User: The target is a 3-keto-disaccharide hydrolase domain-containing protein from Bradyrhizobium.

Target sequence: MSNDAISFESTQTGAAPQGWTSTLTGTGAPKWTVENDATAPSKSKVLRQSGRATYPLLLKNDTNIKDGFVEIKFKAVAGSQDRAAGIVWRAKDANNYYVARANALEDNVVLYKTVNGARRPLDIVGRKGGYGIDAKVPSDTWHSLRVDFNGSRFRVSFNGKQLFEVEDSTFADAGKVGLWTKADSVTLFDDITYGEAER

Starting minibinder: SEEAKRAFREVRRYVEELDDAQMKGQTPEVLEEVARKLEAALREAEKYVSPSQRESHRRLREALERFRRARDALEQFRALMEMKRILRQ

A model of the two together, with the target as the first chain:
């Protein structure tokens, strides 16, 4: 089993997380800090994104995964334009990656590809068009989001329940995994895990 | 109904696409193309609007028209925020 657990316990509160690279798609200024939160599922420090950017990104250094998974817990704390938490995989750079995200203002979960900085929602297997799947995402509540990616097929699970699959071949090669938010979202992350598919 | 849910998902999709395009400073031509898609999605969704939703749907269409007539990015942003606020209800 190829699972890597992340801990921020050794990082000073207010400091940027070690072992990650902050970047963005579009414009703005992301702000990723390690913080204390009494509600943390891990009972340890959490990661907070509180900056404003088209899409803040935080990419895990030294990751290069073709087939595997990413799972997070997140809490949507604030944001009036958007309130989102996302998982990134097969990232080539800040402008080319897959992302799946939950949104507390829209009450949905959607999977996109970002190609040369342009984000496009992808069709769910068995359904043409539309925009992800409706799912309640209460603010100030911890949720889990998971993506399993194998070949051209991606499975999205929310709070332990499979919601949908997507098939897409745009990014076939291994790439980085990471975290994502949008606009003025203030989002906490905890229990971040990822791994390669067993072979 | 599933048809109604699908129609309202399309509205949300194009509101988000318009928000993304505006945030990125896309050209007026790009913004208008997305606005037309949103308008078409709103016309389709109208078939499923309940009596209790009529005023919200009307306000959503009006916010789109304010966006299309906006003279600057701040007016565009305000119209988008109104659309998103209406969709949260």

All structures and binding outcomes here are predictions, with no measurements behind them.

The first round is M81V. Binder Met81, on helix 4, rests against target Ser80 and Gln81. Is the design a worse binder after this mutation?

Model: Yes, it is predicted to bind far worse, so the starting design stays. No reliable bound arrangement emerges. Valine is shorter than methionine and less comfortable in a helix, so it may lose reach or unsettle helix 4.

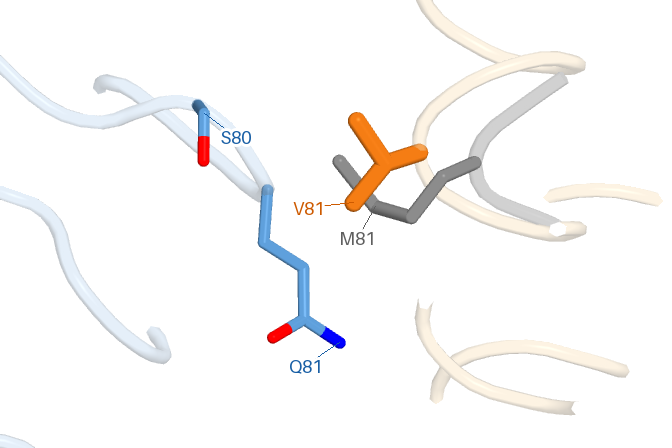
M81V beside target Ser80 and Gln81, with the old side chain gray, the new one orange and target residues blue. The close-ups each come from a single predicted structure, whose polar contacts are dashed; the text goes by what most predictions agree on, which may be fewer bonds.

User: Next come R13M and Q26H. Binder Arg13, on helix 1, lies against target Pro121 and Tyr131, while binder Gln26, in a loop, has no lasting target contact. True or false: this variant binds less tightly than the start.

Model: False; it is predicted to bind more tightly and becomes the best design so far. Met13 keeps the same partners, and His26 makes no lasting contact either. An uncharged side chain plausibly suits the proline and tyrosine rings, though this round alone cannot separate the mutations.

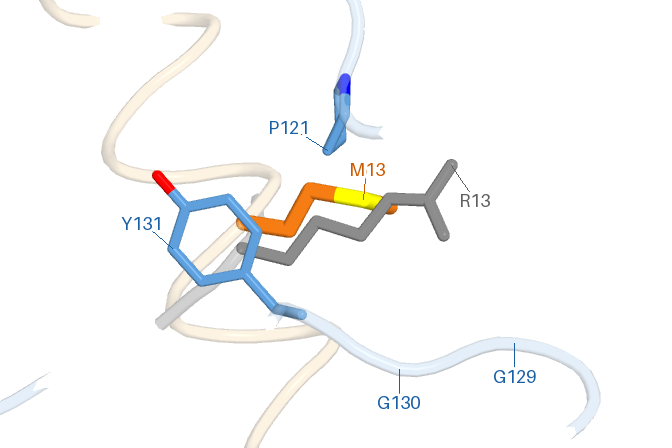
R13M with target Pro121, Gly130 and Tyr131.

User: Binder Asp20, on helix 1, touches and hydrogen-bonds to target Tyr55 and forms salt bridges with target Arg119 and Lys182. Does D20Y raise, lower or preserve binding?

Model: It lowers predicted binding sharply, leaving no dependable complex, and Asp20 stays. Tyrosine probably fails because it removes the charge that pairs with both basic residues while adding considerable bulk.

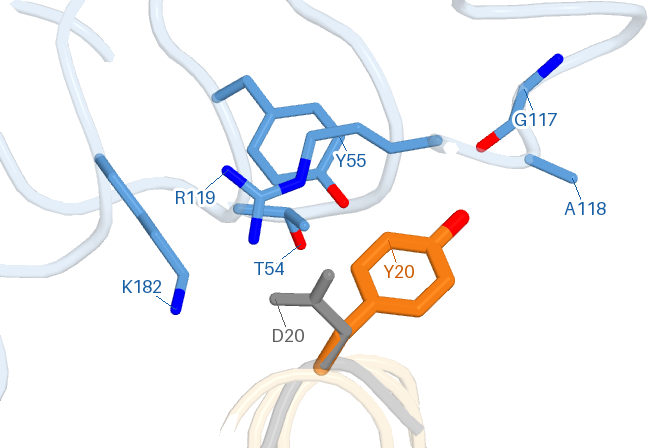
D20Y overlaid on the earlier design's pose, near target Tyr55, Arg119 and Lys182.

User: On binder helix 1, Met13 contacts target Pro121 and Tyr131, while Asp19 hydrogen-bonds to target Gln81 and pairs with Lys182, close to the target's acidic Asp82. Is binding worse after M13P with D19T?

Model: Yes, far worse in the prediction, and neither is kept. The binder cannot be placed with confidence. Proline likely disrupts the helix, and threonine cannot form the salt bridge; either could be responsible.

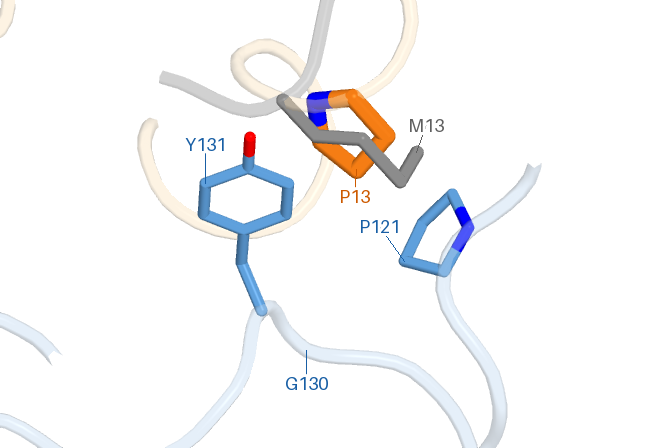
M13P near target Pro121, Gly130 and Tyr131.

User: Binder Glu16, on helix 1, bridges target Arg119 and Lys182 and touches Tyr131, near the target's acidic Asp82 and Glu106. Binder Arg88, on helix 4, leans on target Leu105. True or false: E16Q with R88L weakens binding.

Model: True; computed binding is much weaker, with no convincing docked position, so both are dropped. Glutamine has glutamate's shape without its charge, which suggests the lost salt bridges matter, but R88L may contribute too.

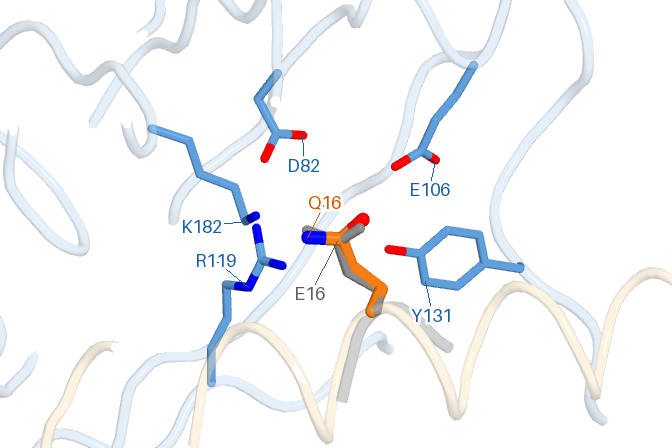
E16Q among target Asp82, Glu106, Arg119, Tyr131 and Lys182.

User: M13R returns arginine to the spot where binder Met13 meets target Pro121 and Tyr131. Does binding rise, fall or hold?

Model: It is predicted to fall steeply, with no trustworthy pose, and Met13 stays. His26 is still present, so this comparison points to methionine as the source of the earlier gain. The patch appears to prefer a nonpolar partner.

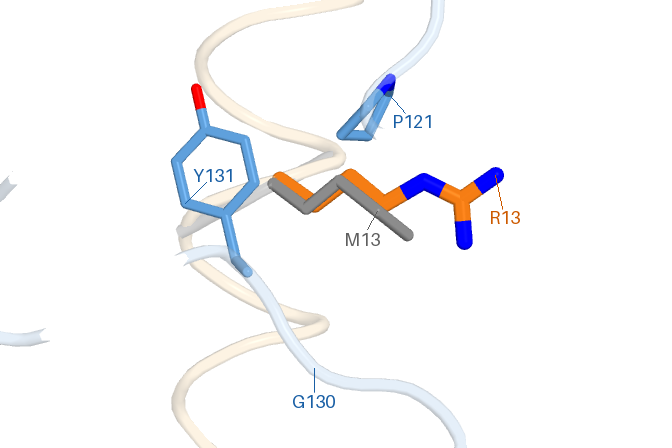
M13R superimposed on the earlier design's pose, by target Pro121 and Tyr131.

User: M13K puts lysine in place of that methionine, against the same target rings. Is this a worse binder than the best design so far?

Model: Yes, it is expected to bind far worse and is set aside. Again the bound position is uncertain. Lysine and arginine are both long and flexible like methionine, so their positive charge is the likely problem.

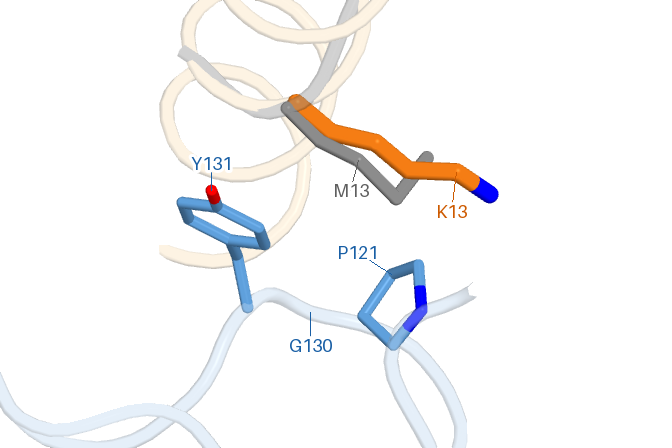
M13K laid onto the earlier design's pose, by target Pro121 and Tyr131.

User: Binder Met23, on helix 1, nestles against target Thr54, Gln81 and Ala183, and binder Arg88 against target Leu105. True or false: the M23H and R88Y variant binds less tightly.

Model: True, much less tightly by prediction, and neither carries forward. No clear binding mode appears. Rigid rings may fit poorly where flexible chains sat, but the loss cannot be assigned to one mutation.

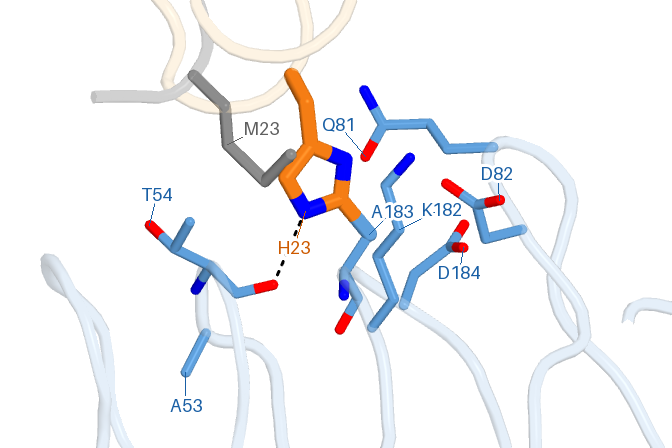
M23H with target Thr54, Gln81, Lys182 and Ala183.

User: Binder Lys84, on helix 4, hydrogen-bonds to the backbone of target Gln81 and pairs with Asp82, near the target's positive Lys182. Binder Arg88 touches target Leu105. What does K84M with R88L do to binding?

Model: It greatly lowers modelled binding, so both original residues remain. The complex is poorly defined. Methionine can make neither of lysine's polar interactions, a plausible cause, although the loss of Arg88 clouds the reading.

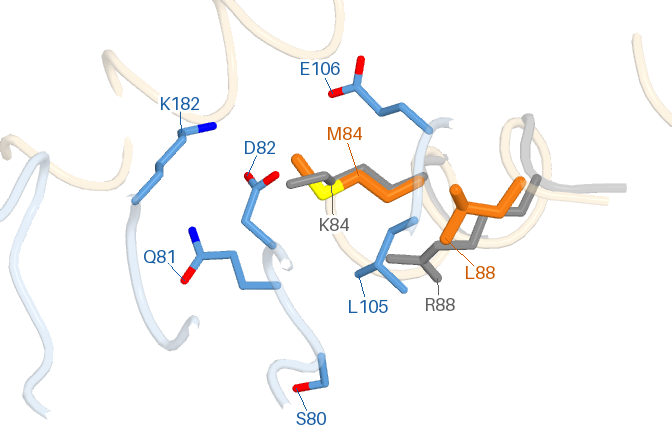
K84M and R88L overlaid on the earlier design's pose, near target Gln81, Asp82 and Leu105.

User: Binder Lys24, on helix 1, lies against target Thr54 and Tyr55 and hydrogen-bonds to the backbone of target Gly117. Is the binder worse after K24T?

Model: No, predicted binding is about the same, and the best design so far keeps Lys24. Thr24 only grazes target Thr54, which suggests that lysine's contacts bring little net benefit.

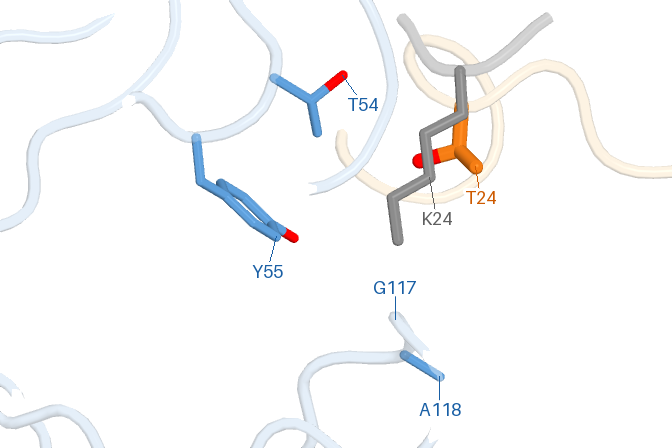
K24T beside target Thr54, Tyr55 and Gly117.

User: D20E lengthens binder Asp20, the partner of target Tyr55, Arg119 and Lys182. True or false: this variant binds less tightly.

Model: True; the predicted loss is large, no reliable pose remains, and Asp20 is retained. The charge is unchanged, so geometry probably matters. Together with D20Y, this suggests that the site needs aspartate's short reach.

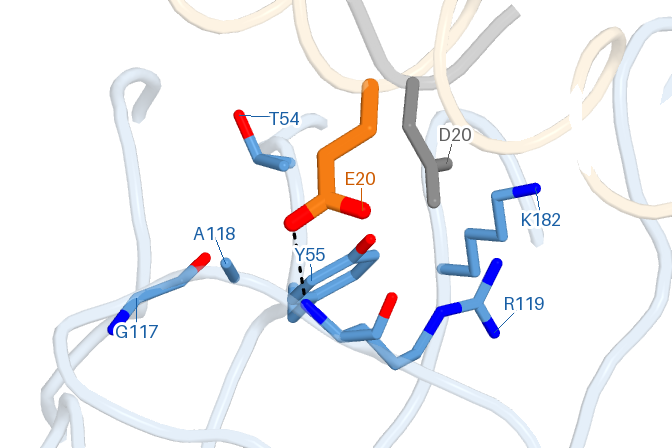
D20E among target Tyr55, Arg119 and Lys182.

User: Binder Arg9, on helix 1, rests on target Gly130 and Tyr131, near the target's similarly charged Arg127. Binder Arg88 meets target Leu105. Does R9V with R88S raise, lower or preserve binding?

Model: It lowers computed binding severely, and both are discarded. The binder finds no convincing placement. Shortening both arginines may strip packing from both helices, but their separate costs are unknown.

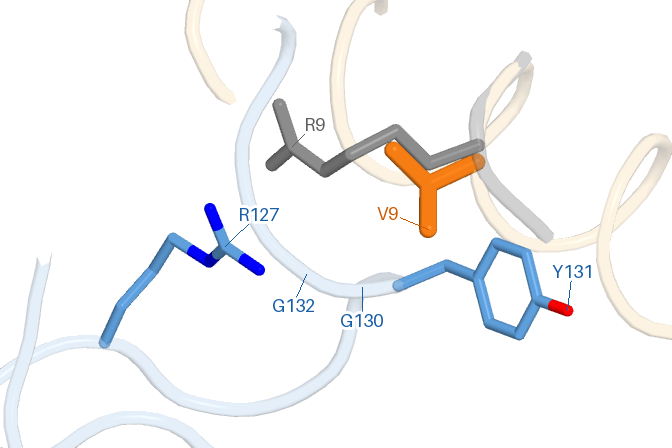
R9V superimposed on the earlier design's pose, near target Arg127, Gly130 and Tyr131.

User: K24L replaces binder Lys24, which touches target Thr54 and Tyr55 and bonds to the Gly117 backbone. Does it make a worse binder?

Model: No, it is predicted to bind better, and K24L joins R13M and Q26H in the best design so far. Leu24 sits against target Thr54, while binder Met23 shifts from target Ala183 to Lys182. Leucine may offer better nonpolar packing than lysine or the small threonine, and it suits a helix, though the contacts alone do not fully explain the gain.

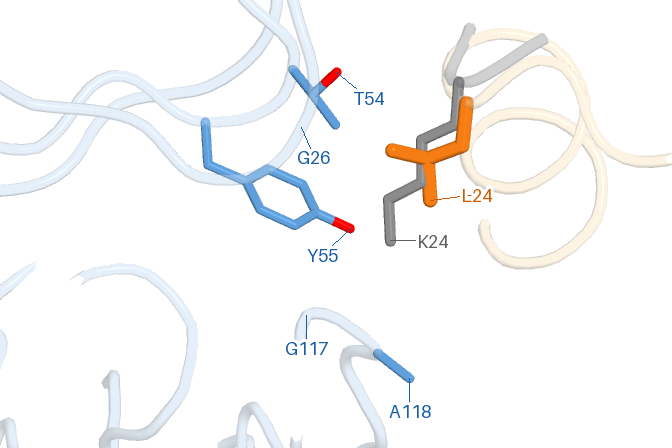
K24L with target Gly26, Thr54, Tyr55 and Gly117.

User: Binder Arg6, on helix 1, hydrogen-bonds to the backbone of target Lys128. Binder Arg88 now bonds to the backbone of target Ser80 as well as touching Leu105. True or false: R6Q with R88K weakens binding.

Model: False; predicted binding is roughly equal, and the pair is not adopted. Gln6 keeps the backbone bond. Lys88 still touches Leu105 but loses the bond to Ser80, which binder Met81 now contacts. Both replacements seem able to do much of what the arginines do.

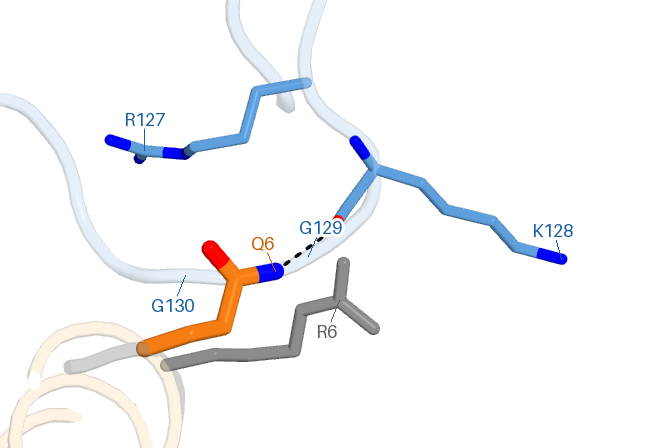
R6Q beside target Arg127, Lys128 and Gly129.

User: Binder Glu16 pairs with target Arg119 and Lys182 and lies against Glu106 and Tyr131, while binder Leu24 contacts target Thr54. Does E16N with L24Y strengthen, weaken or maintain binding?

Model: It weakens modelled binding, so neither is kept. Asn16 hydrogen-bonds to target Glu106 and Lys182, and Tyr24 rests on target Gly26 instead of Thr54. Neutral hydrogen bonds may be a poor substitute for the salt bridges, though the tyrosine could share the blame.

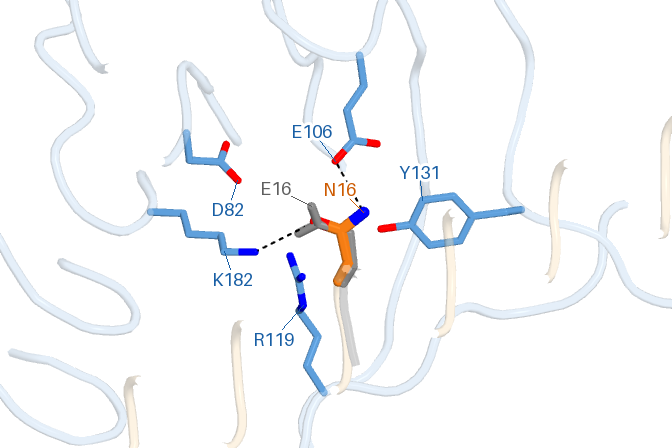
E16N among target Glu106, Arg119, Tyr131 and Lys182.

User: Binder Asp19 hydrogen-bonds to target Gln81 and pairs with Lys182, and binder Leu24 touches target Thr54. Is the design worse after D19E with L24F?

Model: No, it is expected to bind about the same, and the best design so far is unchanged. Glu19 keeps both interactions and presses against Gln81, but approaches the target's negative Asp82. Phe24 spreads over target Thr25, Gly26, Thr54 and Tyr55. Meanwhile, binder Asp20 and Met23 lose their packing against target Tyr55 and Lys182, respectively, so gains and losses may cancel.

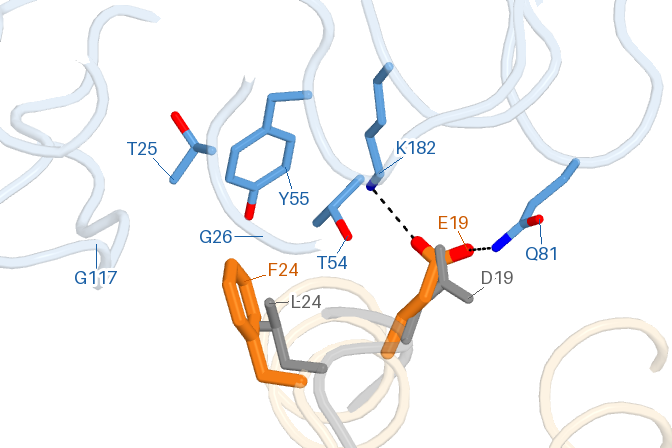
L24F and D19E with target Gly26, Thr54, Tyr55, Gln81 and Lys182.

User: Binder Glu2, at the start of helix 1, has no persistent target contact, while binder Arg88 engages target Ser80 and Leu105. True or false: the E2P and R88E variant binds less tightly.

Model: True; predicted binding is far weaker, without a credible complex, and both are rejected. Glutamate cannot donate arginine's hydrogen bond and may be repelled by target Asp82. An effect of proline on the binder's fold cannot be excluded.

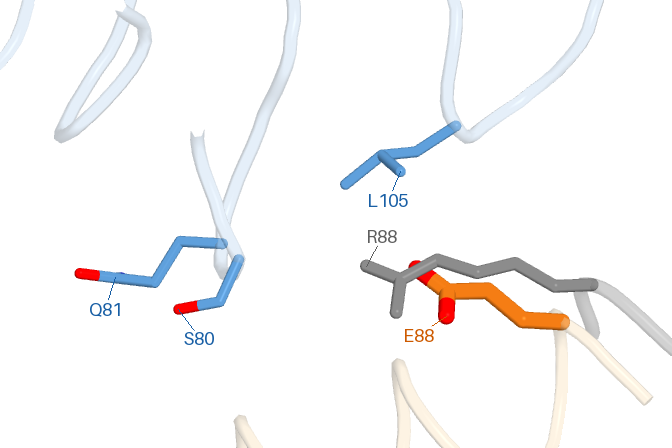
R88E near target Ser80, Gln81 and Leu105.

User: Binder Arg9 lies on target Gly130 and Tyr131 near Arg127, and binder Phe77, on helix 4, touches target Gln81. Does R9A with F77Q raise, lower or preserve binding?

Model: It lowers predicted binding, and neither is carried forward. Ala9 reaches only Gly130, and Gln77 has no stable target contact, although binder Met23 regains target Ala183. Lost packing against Tyr131, Gln81 or both is the likely cost.

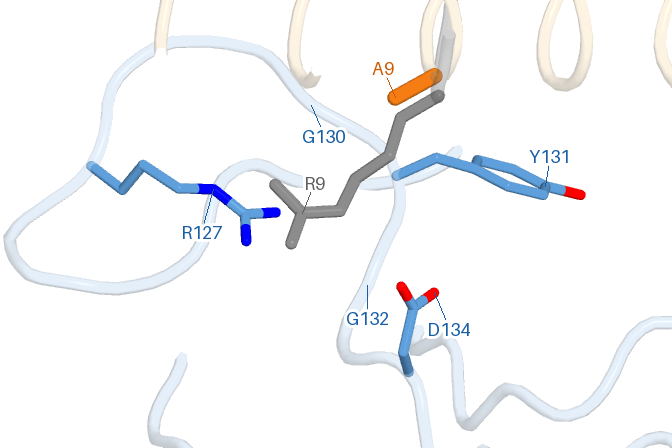
R9A beside target Arg127, Gly130 and Tyr131.

User: Which design is best overall?

Model: The one carrying R13M, Q26H and K24L. It is predicted to bind far better than the start, with a confidently modelled interface.

Its sequence: SEEAKRAFREVRMYVEELDDAQMLGHTPEVLEEVARKLEAALREAEKYVSPSQRESHRRLREALERFRRARDALEQFRALMEMKRILRQ

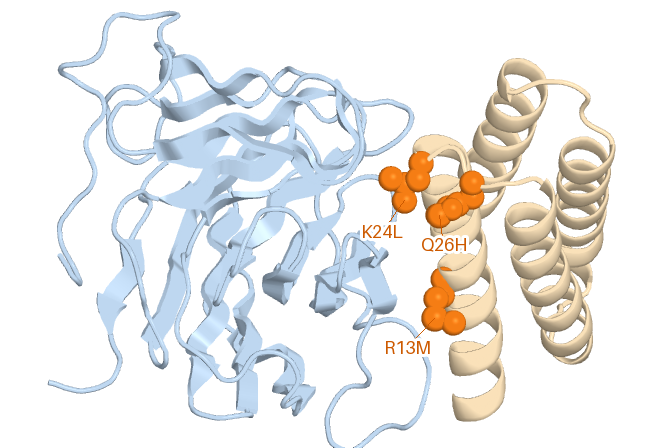
The whole final complex, with the target pale blue, the binder pale orange and side chains that differ from the start as orange spheres.

User: What does this target want from a binder?

Model: The predictions favor an acidic cluster on binder helix 1, with Glu16 and Asp20 facing target Arg119 and Lys182, and Asp19 also engaging Lys182. Position 20 tolerates neither glutamate nor tyrosine, whereas 19 appears to accept either acid. Nonpolar binder residues flank this cluster: Met13 against target Pro121 and Tyr131, and Met23 and Leu24 against target Thr54. Position 24 is comparatively forgiving.

On binder helix 4, they favor Met81 against target Gln81. Paired mutations give more tentative support to Lys84 opposite target Asp82, a long positive side chain at 88, and the packing of binder Phe77 and, on helix 1, Arg9.

They argue against positive charge at binder position 13, valine at 81 and a larger residue at 20. Proline within helix 1, neutralizing the acidic cluster and an acid at 88 also look risky, although each appears only alongside another mutation.